# Shaping a minibinder against a Psychromonas helix-turn-helix protein

The target is a helix-turn-helix type 11 domain-containing protein from Psychromonas, or possibly one domain of it.

Target sequence: MPISRTKTSFYRRLLLAHFIDNGINTVPKIMDEIDIPRRTAQDSIASLKDLDIVCSFKGALKDGEYIIESWGGISKGWVADNIDSMKSQLGY

The starting design is a helical minibinder of 77 residues: GSEEEELSEEERAAIEAAARSMVKLERALERNGGVLSPEEIEAVYGKDFSKFLKNASERAFERAMAMFEKMMEEEEQ

Modelled complex:
Amino acid sequence: MPISRTKTSFYRRLLLAHFIDNGINTVPKIMDEIDIPRRTAQDSIASLKDLDIVCSFKGALKDGEYIIESWGGISKGWVADNIDSMKSQLGY
Amino acid sequence: GSEEEELSEEERAAIEAAARSMVKLERALERNGGVLSPEEIEAVYGKDFSKFLKNASERAFERAMAMFEKMMEEEEQ
């Protein structure tokens, strides 16, 4: 089922925030989880601020990890409840 | 025409530039107690590294990381 580019971008960012909050919190782990290019993962993480999701990178460059500091106005519970649907719609 | 060899030569130069950007990012992390936002990371490595991420293969990224690690070891001497 096709989904718009706007919805794809929105769902991917929510999916990545969910991953980060659940221990899949480095770019390589994310790339392995859903098989996306490095630049896509990094761009999606960098754009989390556009959803008012606050994200930080902690540690050294080689082995640091992202964390979600705040979900803003987005319900992380709703995202978790709908994660399988979002993965399916993204083709993951 | 075919320009694959020029792109490989440009990729070699881009790998070195990317490694230098990684050194700058590592130093910024050290100065900030090991914490940066994604926005701060983008500000540190600027457009050269952003272009590298857009265009480079995963092999090129791995080479840049290896070069970055060597650069960090040499600077600690």
């Amino acid at each position: 089922m096709p989904i718009s580019r706007t919805k794809t971008s929105f769902y991917r960012r929510l999916l990545l925030a969910h991953f980060i909050d659940n221990g899949i919190n480095t770019v390589p782990k994310i790339m392995d989880e859903i098989d996306i290019p490095r630049r896509t993962a990094q761009d999606s993480i960098a754009s989390l601020k556009d959803l008012d999701i606050v994200c930080s990178f902690k540690g050294a460059l080689k082995d640091g990890e992202y964390i979600i500091e705040s979900w803003g106005g987005i319900s992380k519970g709703w995202v978790a409840d709908n994660i399988d649907s979002m993965k399916s719609q993204l083709g993951y | 025409g075919s320009e694959e060899e020029e792109l490989s030569e440009e990729e070699r130069a881009a790998i070195e530039a990317a490694a230098r950007s990684m050194v700058k990012l590592e130093r910024a992390l050290e100065r900030n107690g090991g914490v940066l936002s994604p926005e701060e990371i983008e500000a540190v490595y600027g457009k050269d590294f952003s272009k590298f991420l857009k265009n480079a293969s995963e092999r090129a990224f791995e080479r840049a990381m290896a070069m970055f690690e060597k650069m960090m070891e040499e600077e600690e001497q």

The site spans target helices bearing R38, R39, Q42, I45, A46 and K49, strands bearing C55, F57, K58 and Y66, and a loop from G59 to K62. All structures and binding changes here are computed, not measured. Each round mutates the working design, meaning the best binder so far, and is judged against it.

## The nonpolar contacts

Round 1. Does L25→R/P38→A/F61→Y impair binding to the target?

Prediction: Yes, severely, and no reliable pose emerges. In the starting design, binder L25 touches target L61, binder P38 meets target I45, A46 and C55, and binder F61 lies against target R38. Placing a charge beside the target's leucine is a plausible cause, but the three mutations are not separated. The starting design stays.

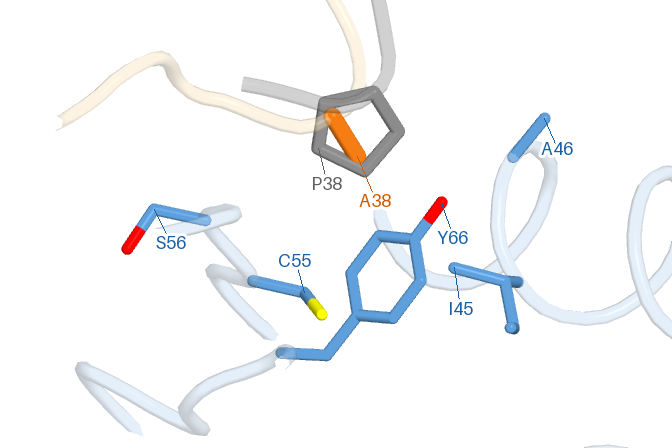
P38→A beside target I45, A46, C55 and Y66, with the old side chain gray, the new one orange and target residues blue. In every panel, a dashed line is a polar contact in that particular model; the description keeps to bonds found in a majority of the models.

Round 2. Is the L29→I/F68→W/E69→L variant going to bind worse?

Prediction: Yes, far worse, with its placement uncertain, so it is dropped. Binder L29 ordinarily rests on target F57, A60 and L61, binder F68 touches target L61, and binder E69 forms a salt bridge with target K62. The variant reshapes two nonpolar contacts and removes that charge partner, any of which could hurt.

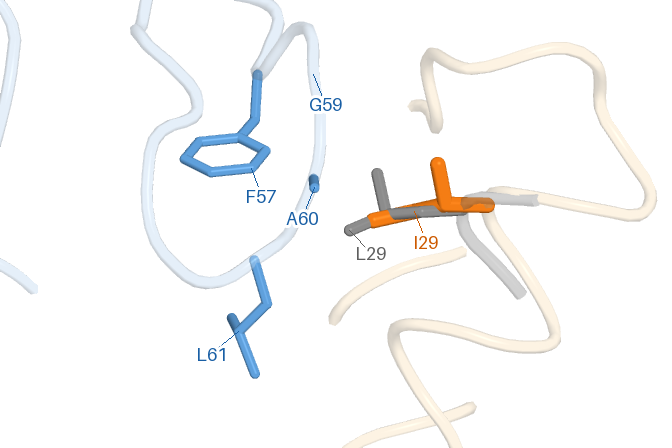
L29→I, overlaid on the working design's pose, near target F57, A60 and L61.

Round 3. Is M22→Y likely to strengthen binding?

Prediction: No, it probably weakens it, and the model cannot place the variant with confidence. Binder M22, in helix 1, nestles against target L61. A flexible methionine may fit there in a way that a rigid ring cannot, and M22 stays.

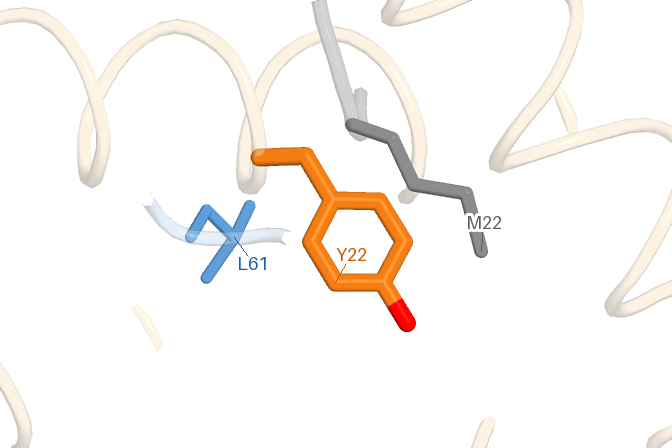
M22→Y next to target L61.

Round 4. How would binding shift if the binder took on L53→V/F61→I?

Prediction: It would likely weaken greatly, leaving no dependable pose. Binder L53 in helix 3 contacts target R38 and Q42, while binder F61 in helix 4 also covers R38. Both replacements are smaller and branch near the backbone, so they may fail to reach the arginine's long side chain. Neither is kept.

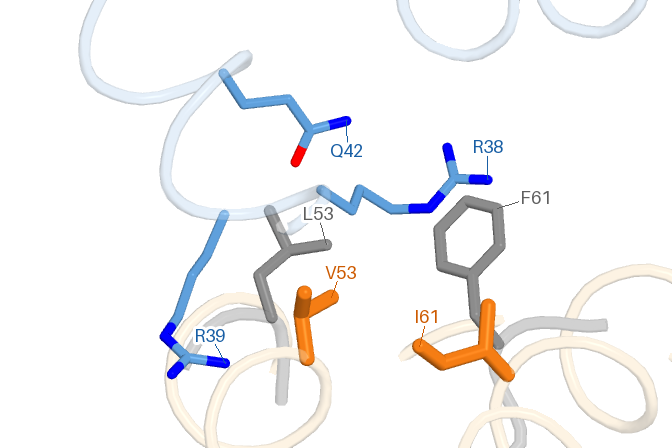
L53→V/F61→I, overlaid on the working design's pose, near target R38, R39 and Q42.

## Helices 2 and 3

Round 5. Does E42→M impair binding?

Prediction: No, it improves binding. Binder E42 only grazes target A46, whereas the methionine settles against target Q42. Binder P38 also gains contact with target Y66, and binder K54 with target R39. An uncharged side chain seems to let helix 2 sit more snugly. M42 enters the working design.

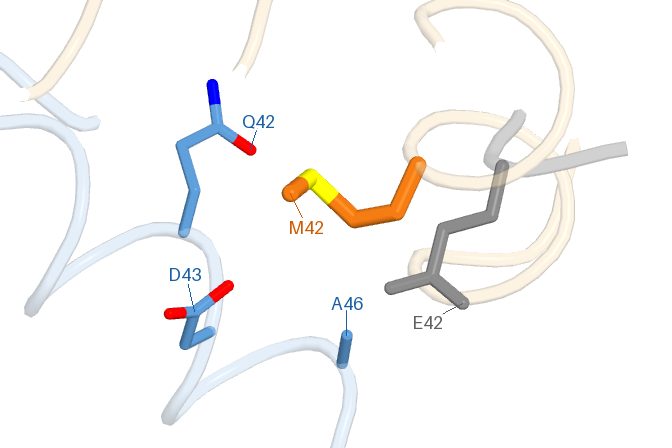
E42→M near target Q42, D43 and A46.

Round 6. Is the P38→A/K54→R variant going to bind worse?

Prediction: No, about equally. Binder A38 keeps target I45, C55 and Y66 and adds a backbone hydrogen bond with C55. It loses target A46, which binder M42 picks up. Binder R54 hardly reaches target R39, which the lysine contacts despite their like charges. Gains and losses may cancel, and the working design is unchanged.

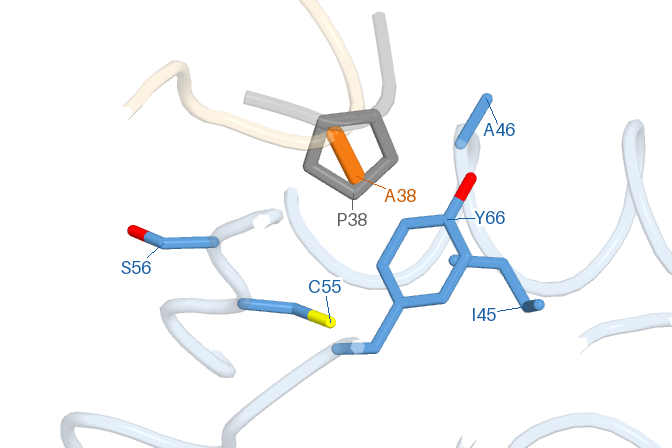
P38→A among target I45, A46, C55 and Y66.

Round 7. Is E39→D/S50→L likely to strengthen binding?

Prediction: No, it is probably neutral. Binder D39 adds a salt bridge to the existing contact with target K49. Binder L50 leans on target R39 and hydrogen-bonds to it through the backbone, where serine scarcely touches. These extra contacts do not explain the unchanged result, and neither mutation is adopted.

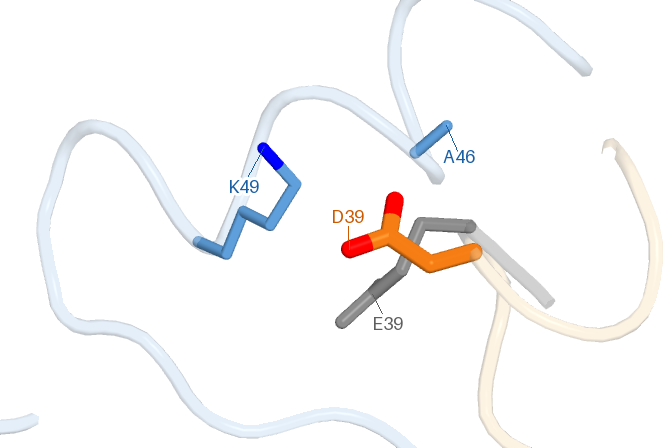
E39→D beside target A46 and K49.

Round 8. How would binding shift with S50→P?

Prediction: It would likely fall sharply, with no trustworthy pose. Binder S50 has little contact with target R39 to lose, and leucine appears tolerated here. The likelier problem is the backbone, since proline lacks an amide hydrogen and may distort helix 3. S50 stays.

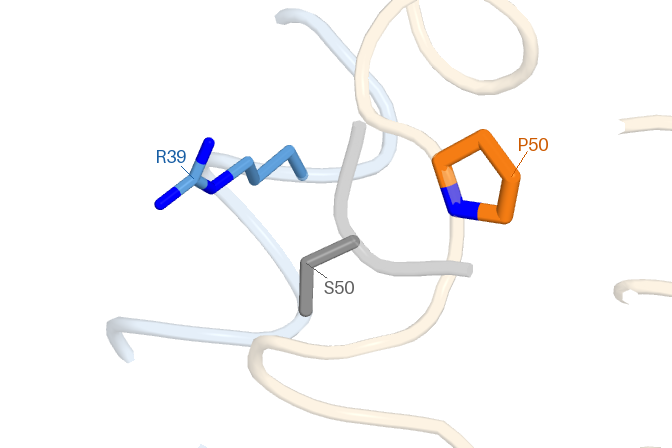
S50→P, overlaid on the working design's pose, near target R39.

Round 9. Does P38→F impair binding?

Prediction: Yes, severely. Binder F38 retains target I45 and A46 and gains a backbone hydrogen bond with C55, but no longer packs against C55 or Y66. Binder L29 loses target A60, which binder E26 now touches, and binder K54 loses target R39. The ring seems too large for this spot and may displace the binder, so P38 remains.

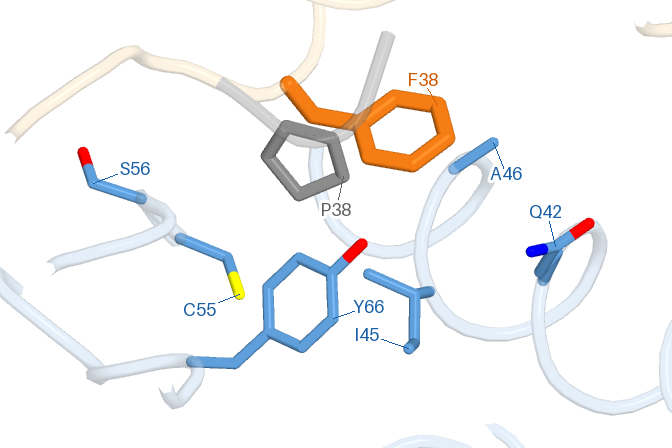
P38→F among target I45, A46, C55 and Y66.

Round 10. Is the P38→Q/K54→Q variant going to bind worse?

Prediction: Yes, worse, and it is set aside. Binder Q38 keeps target I45 and C55 and makes the same backbone bond, but loses A46 and Y66. Binder Q54 removes a like-charge pairing with target R39, along with most of that contact. Either could matter, though the result fits a preference for a small nonpolar residue at binder position 38.

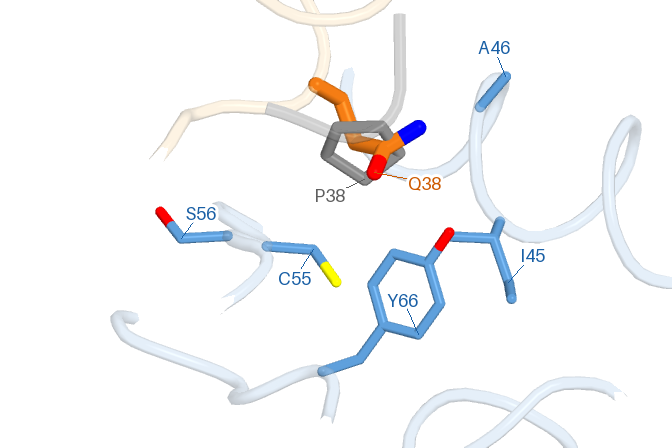
P38→Q among target I45, A46, C55 and Y66.

## The binder's loop and flanking helices

Round 11. Is G34→K/L36→M/F61→H likely to strengthen binding?

Prediction: No, it probably weakens it greatly, and the pose becomes uncertain. Binder loop residues G34 and L36 form backbone hydrogen bonds with target G59 and F57, respectively. Lysine may resist a backbone shape that glycine allows, while histidine offers target R38 a smaller, more polar ring. The cause is unresolved, and the variant is dropped.

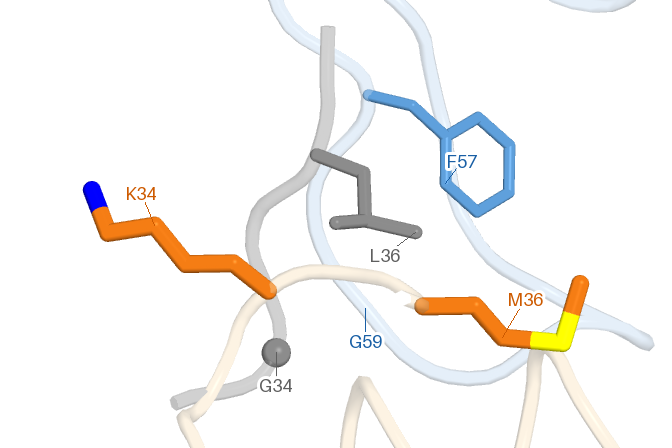
G34→K/L36→M, overlaid on the working design's pose, near target F57 and G59.

Round 12. How would binding shift with E26→N/E39→S/F68→Y?

Prediction: It would likely weaken, so none is kept. Binder S39 still touches target K49, and binder Y68 still touches target L61. The visible loss is the hydrogen bond from binder E26 to the backbone of target L61. Asparagine may be too short to make it, although that mutation is not tested alone.

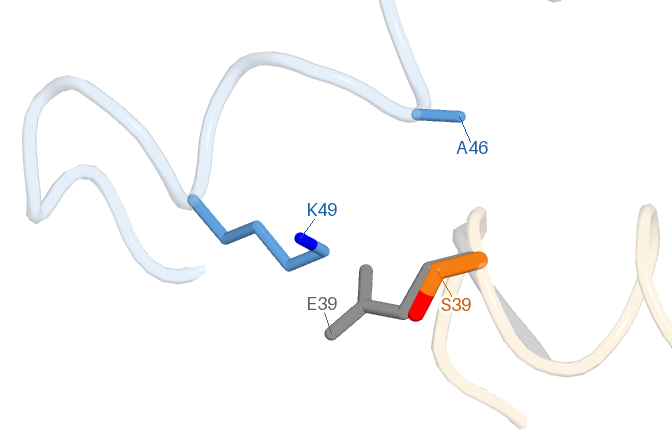
E39→S beside target A46 and K49.

Round 13. Does L36→M/Y45→L/K54→R impair binding?

Prediction: No, it improves binding, and all three are carried forward. Binder M36 preserves the backbone bond with target F57, and binder R54 maintains contact with target R39. Binder L45 gives up the tyrosine's faint contacts with target Q42 and L61. These contacts do not account for the gain, and no single mutation can be credited.

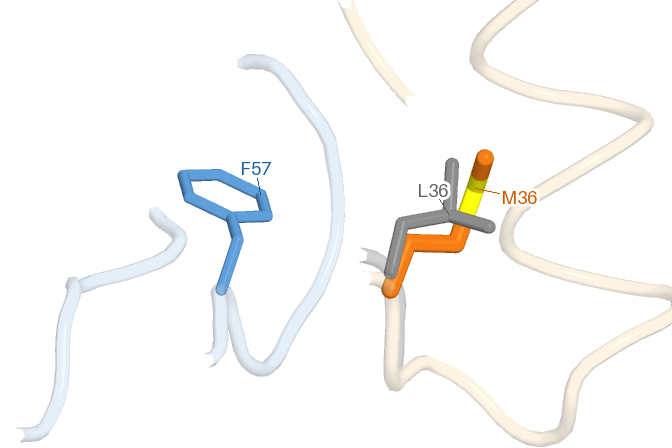
L36→M beside target F57.

## Around target R38 and L61

Round 14. Is the I41→V/L53→F/E58→N variant going to bind worse?

Prediction: Yes, far worse, and it is discarded. Binder V41 still meets target F57. Binder F53 keeps target R38 but loses R39, which L53 now reaches. Binder N58 reduces a salt bridge with target R38 to a hydrogen bond. A poorer grip on the arginines may outweigh the regained contact between binder M42 and target Q42.

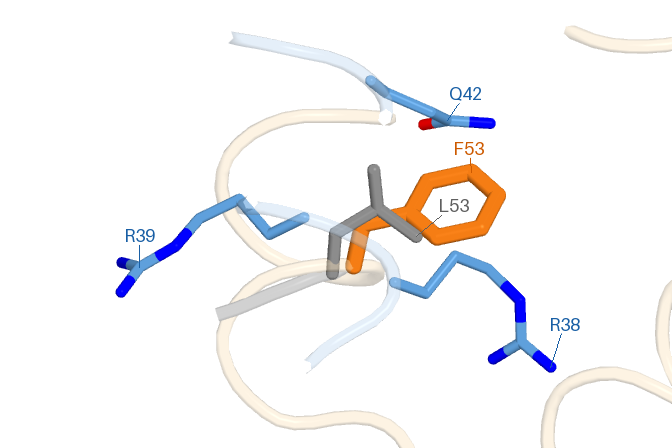
L53→F near target R38, R39 and Q42.

Round 15. Is F61→R likely to strengthen binding?

Prediction: No, it probably weakens it greatly. Binder R61 puts a positive charge beside target R38, where the ring used to lie. Binder E58 loses its salt bridge with R38, binder L53 loses target R39, and binder M65 loses target L61. Repulsion plausibly unsettles the whole patch, so the mutation is rejected.

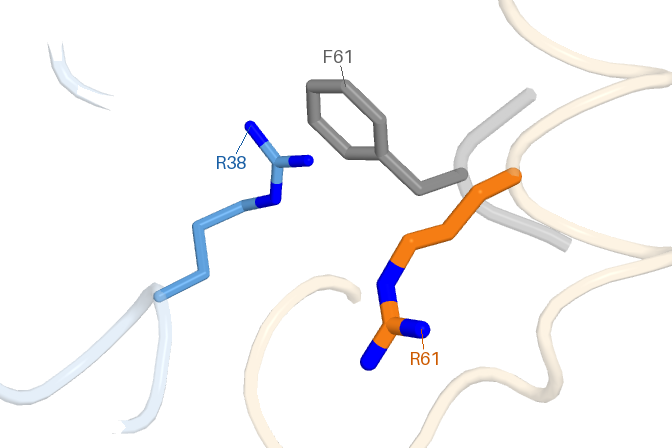
F61→R facing target R38.

Round 16. How would binding shift with L29→Q?

Prediction: It would likely weaken drastically, with no convincing pose. Binder L29 fills a nonpolar corner formed by target F57, A60 and L61. Burying a polar amide there is probably costly, and the leucine stays.

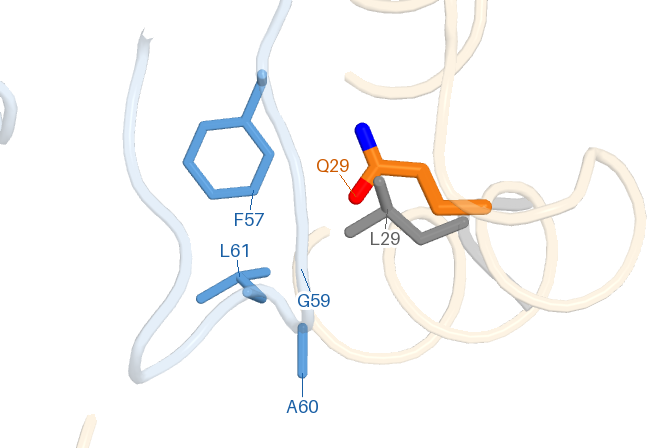
L29→Q, overlaid on the working design's pose, near target F57, A60 and L61.

Round 17. Does F49→L impair binding?

Prediction: Yes, severely. Binder F49 only brushes target Q42, and the leucine makes no lasting target contact. Yet binder L53 loses target R39 and binder M65 loses target L61. The phenylalanine may support the binder's own core and thereby position its helices. It is retained.

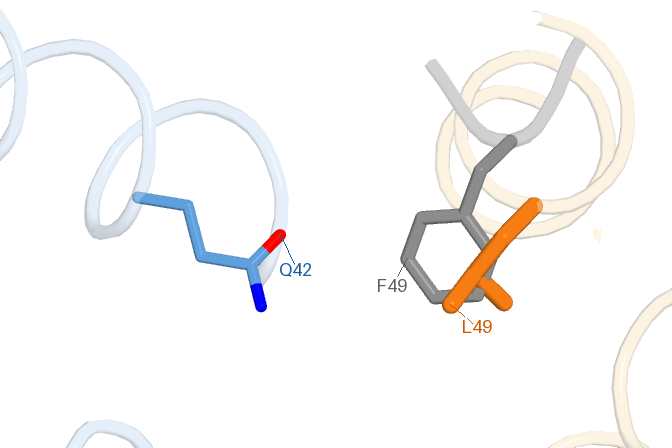
F49→L near target Q42.

Round 18. Is the E39→A/F61→Y variant going to bind worse?

Prediction: No, better, and both join the working design. Binder A39 still touches target K49, and binder Y61 still covers target R38. Tyrosine preserves an aromatic face suited to arginine, but the unchanged contacts do not reveal which mutation helps. The result suggests that F61→Y alone is not the problem in round 1.

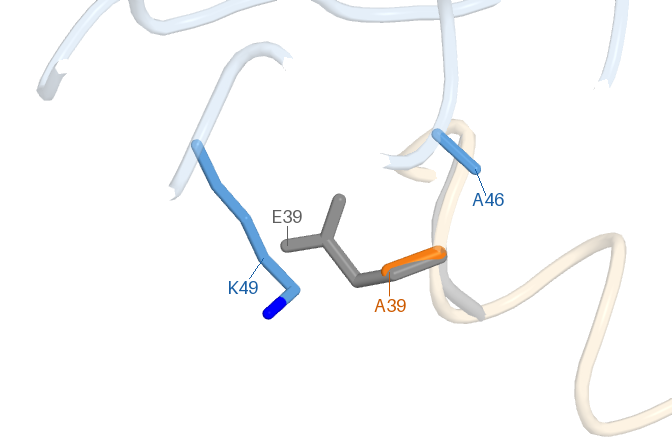
E39→A beside target A46 and K49.

Round 19. Is E26→Y likely to strengthen binding?

Prediction: No, it probably weakens it greatly, and no reliable pose is found. Binder E26 hydrogen-bonds to the backbone of target L61, and a bulky ring probably cannot reproduce that geometry. This agrees with round 12, where asparagine loses the bond. E26 stays.

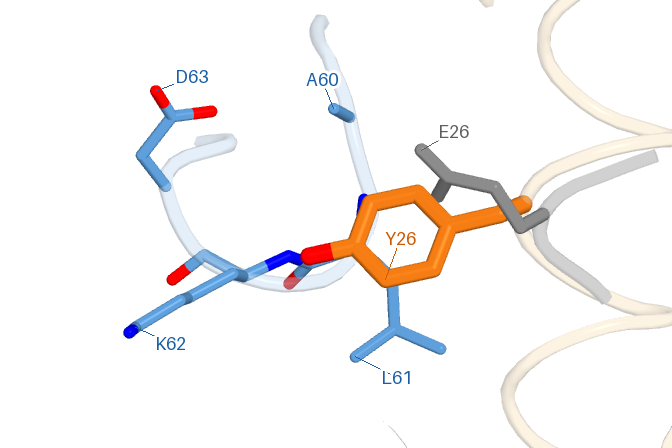
E26→Y, overlaid on the working design's pose, near target A60, L61 and K62.

## What the target wants

The best design comes from round 18 and carries L36→M/E39→A/E42→M/Y45→L/K54→R/F61→Y. It is predicted to bind far better than the starting design, with a confidently modelled interface.

Final sequence: GSEEEELSEEERAAIEAAARSMVKLERALERNGGVMSPAEIMAVLGKDFSKFLRNASERAYERAMAMFEKMMEEEEQ

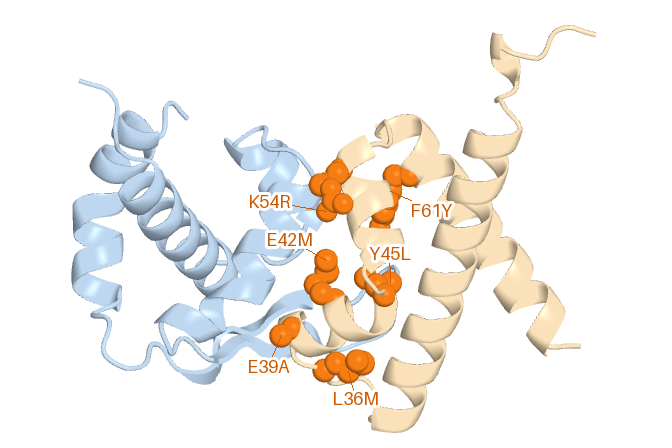
The final complex, with the target pale blue, the binder pale orange and side chains that differ from the start as orange spheres.

The predictions favor a nonpolar cradle around target L61, built from binder M22, L25, L29, M65 and F68, with binder E26 bonding to the target backbone beside it. Binder G34 and M36 pair with the backbone of target G59 and F57. Binder I41 also rests on F57, and binder E69 pairs with target K62, though neither is tested alone.

Against target I45, A46, C55 and Y66, the model prefers a compact residue at binder position 38, proline or perhaps alanine. Methionine beats glutamate at binder position 42, even though it has no steady target contact in the final model. Binder position 39 appears not to need a charge. At target R38 and R39, the favored arrangement is leucine at binder position 53, glutamate at 58 and phenylalanine or tyrosine at 61, with binder F49 probably supporting it.

The predictions argue against a positive charge at binder position 61, a polar side chain at 29, bulky rings at 22, 26 or 38, proline at 50, and shrinking F49. Added contacts alone do not ensure stronger predicted binding, and a residue that hardly meets the target can still be worth keeping.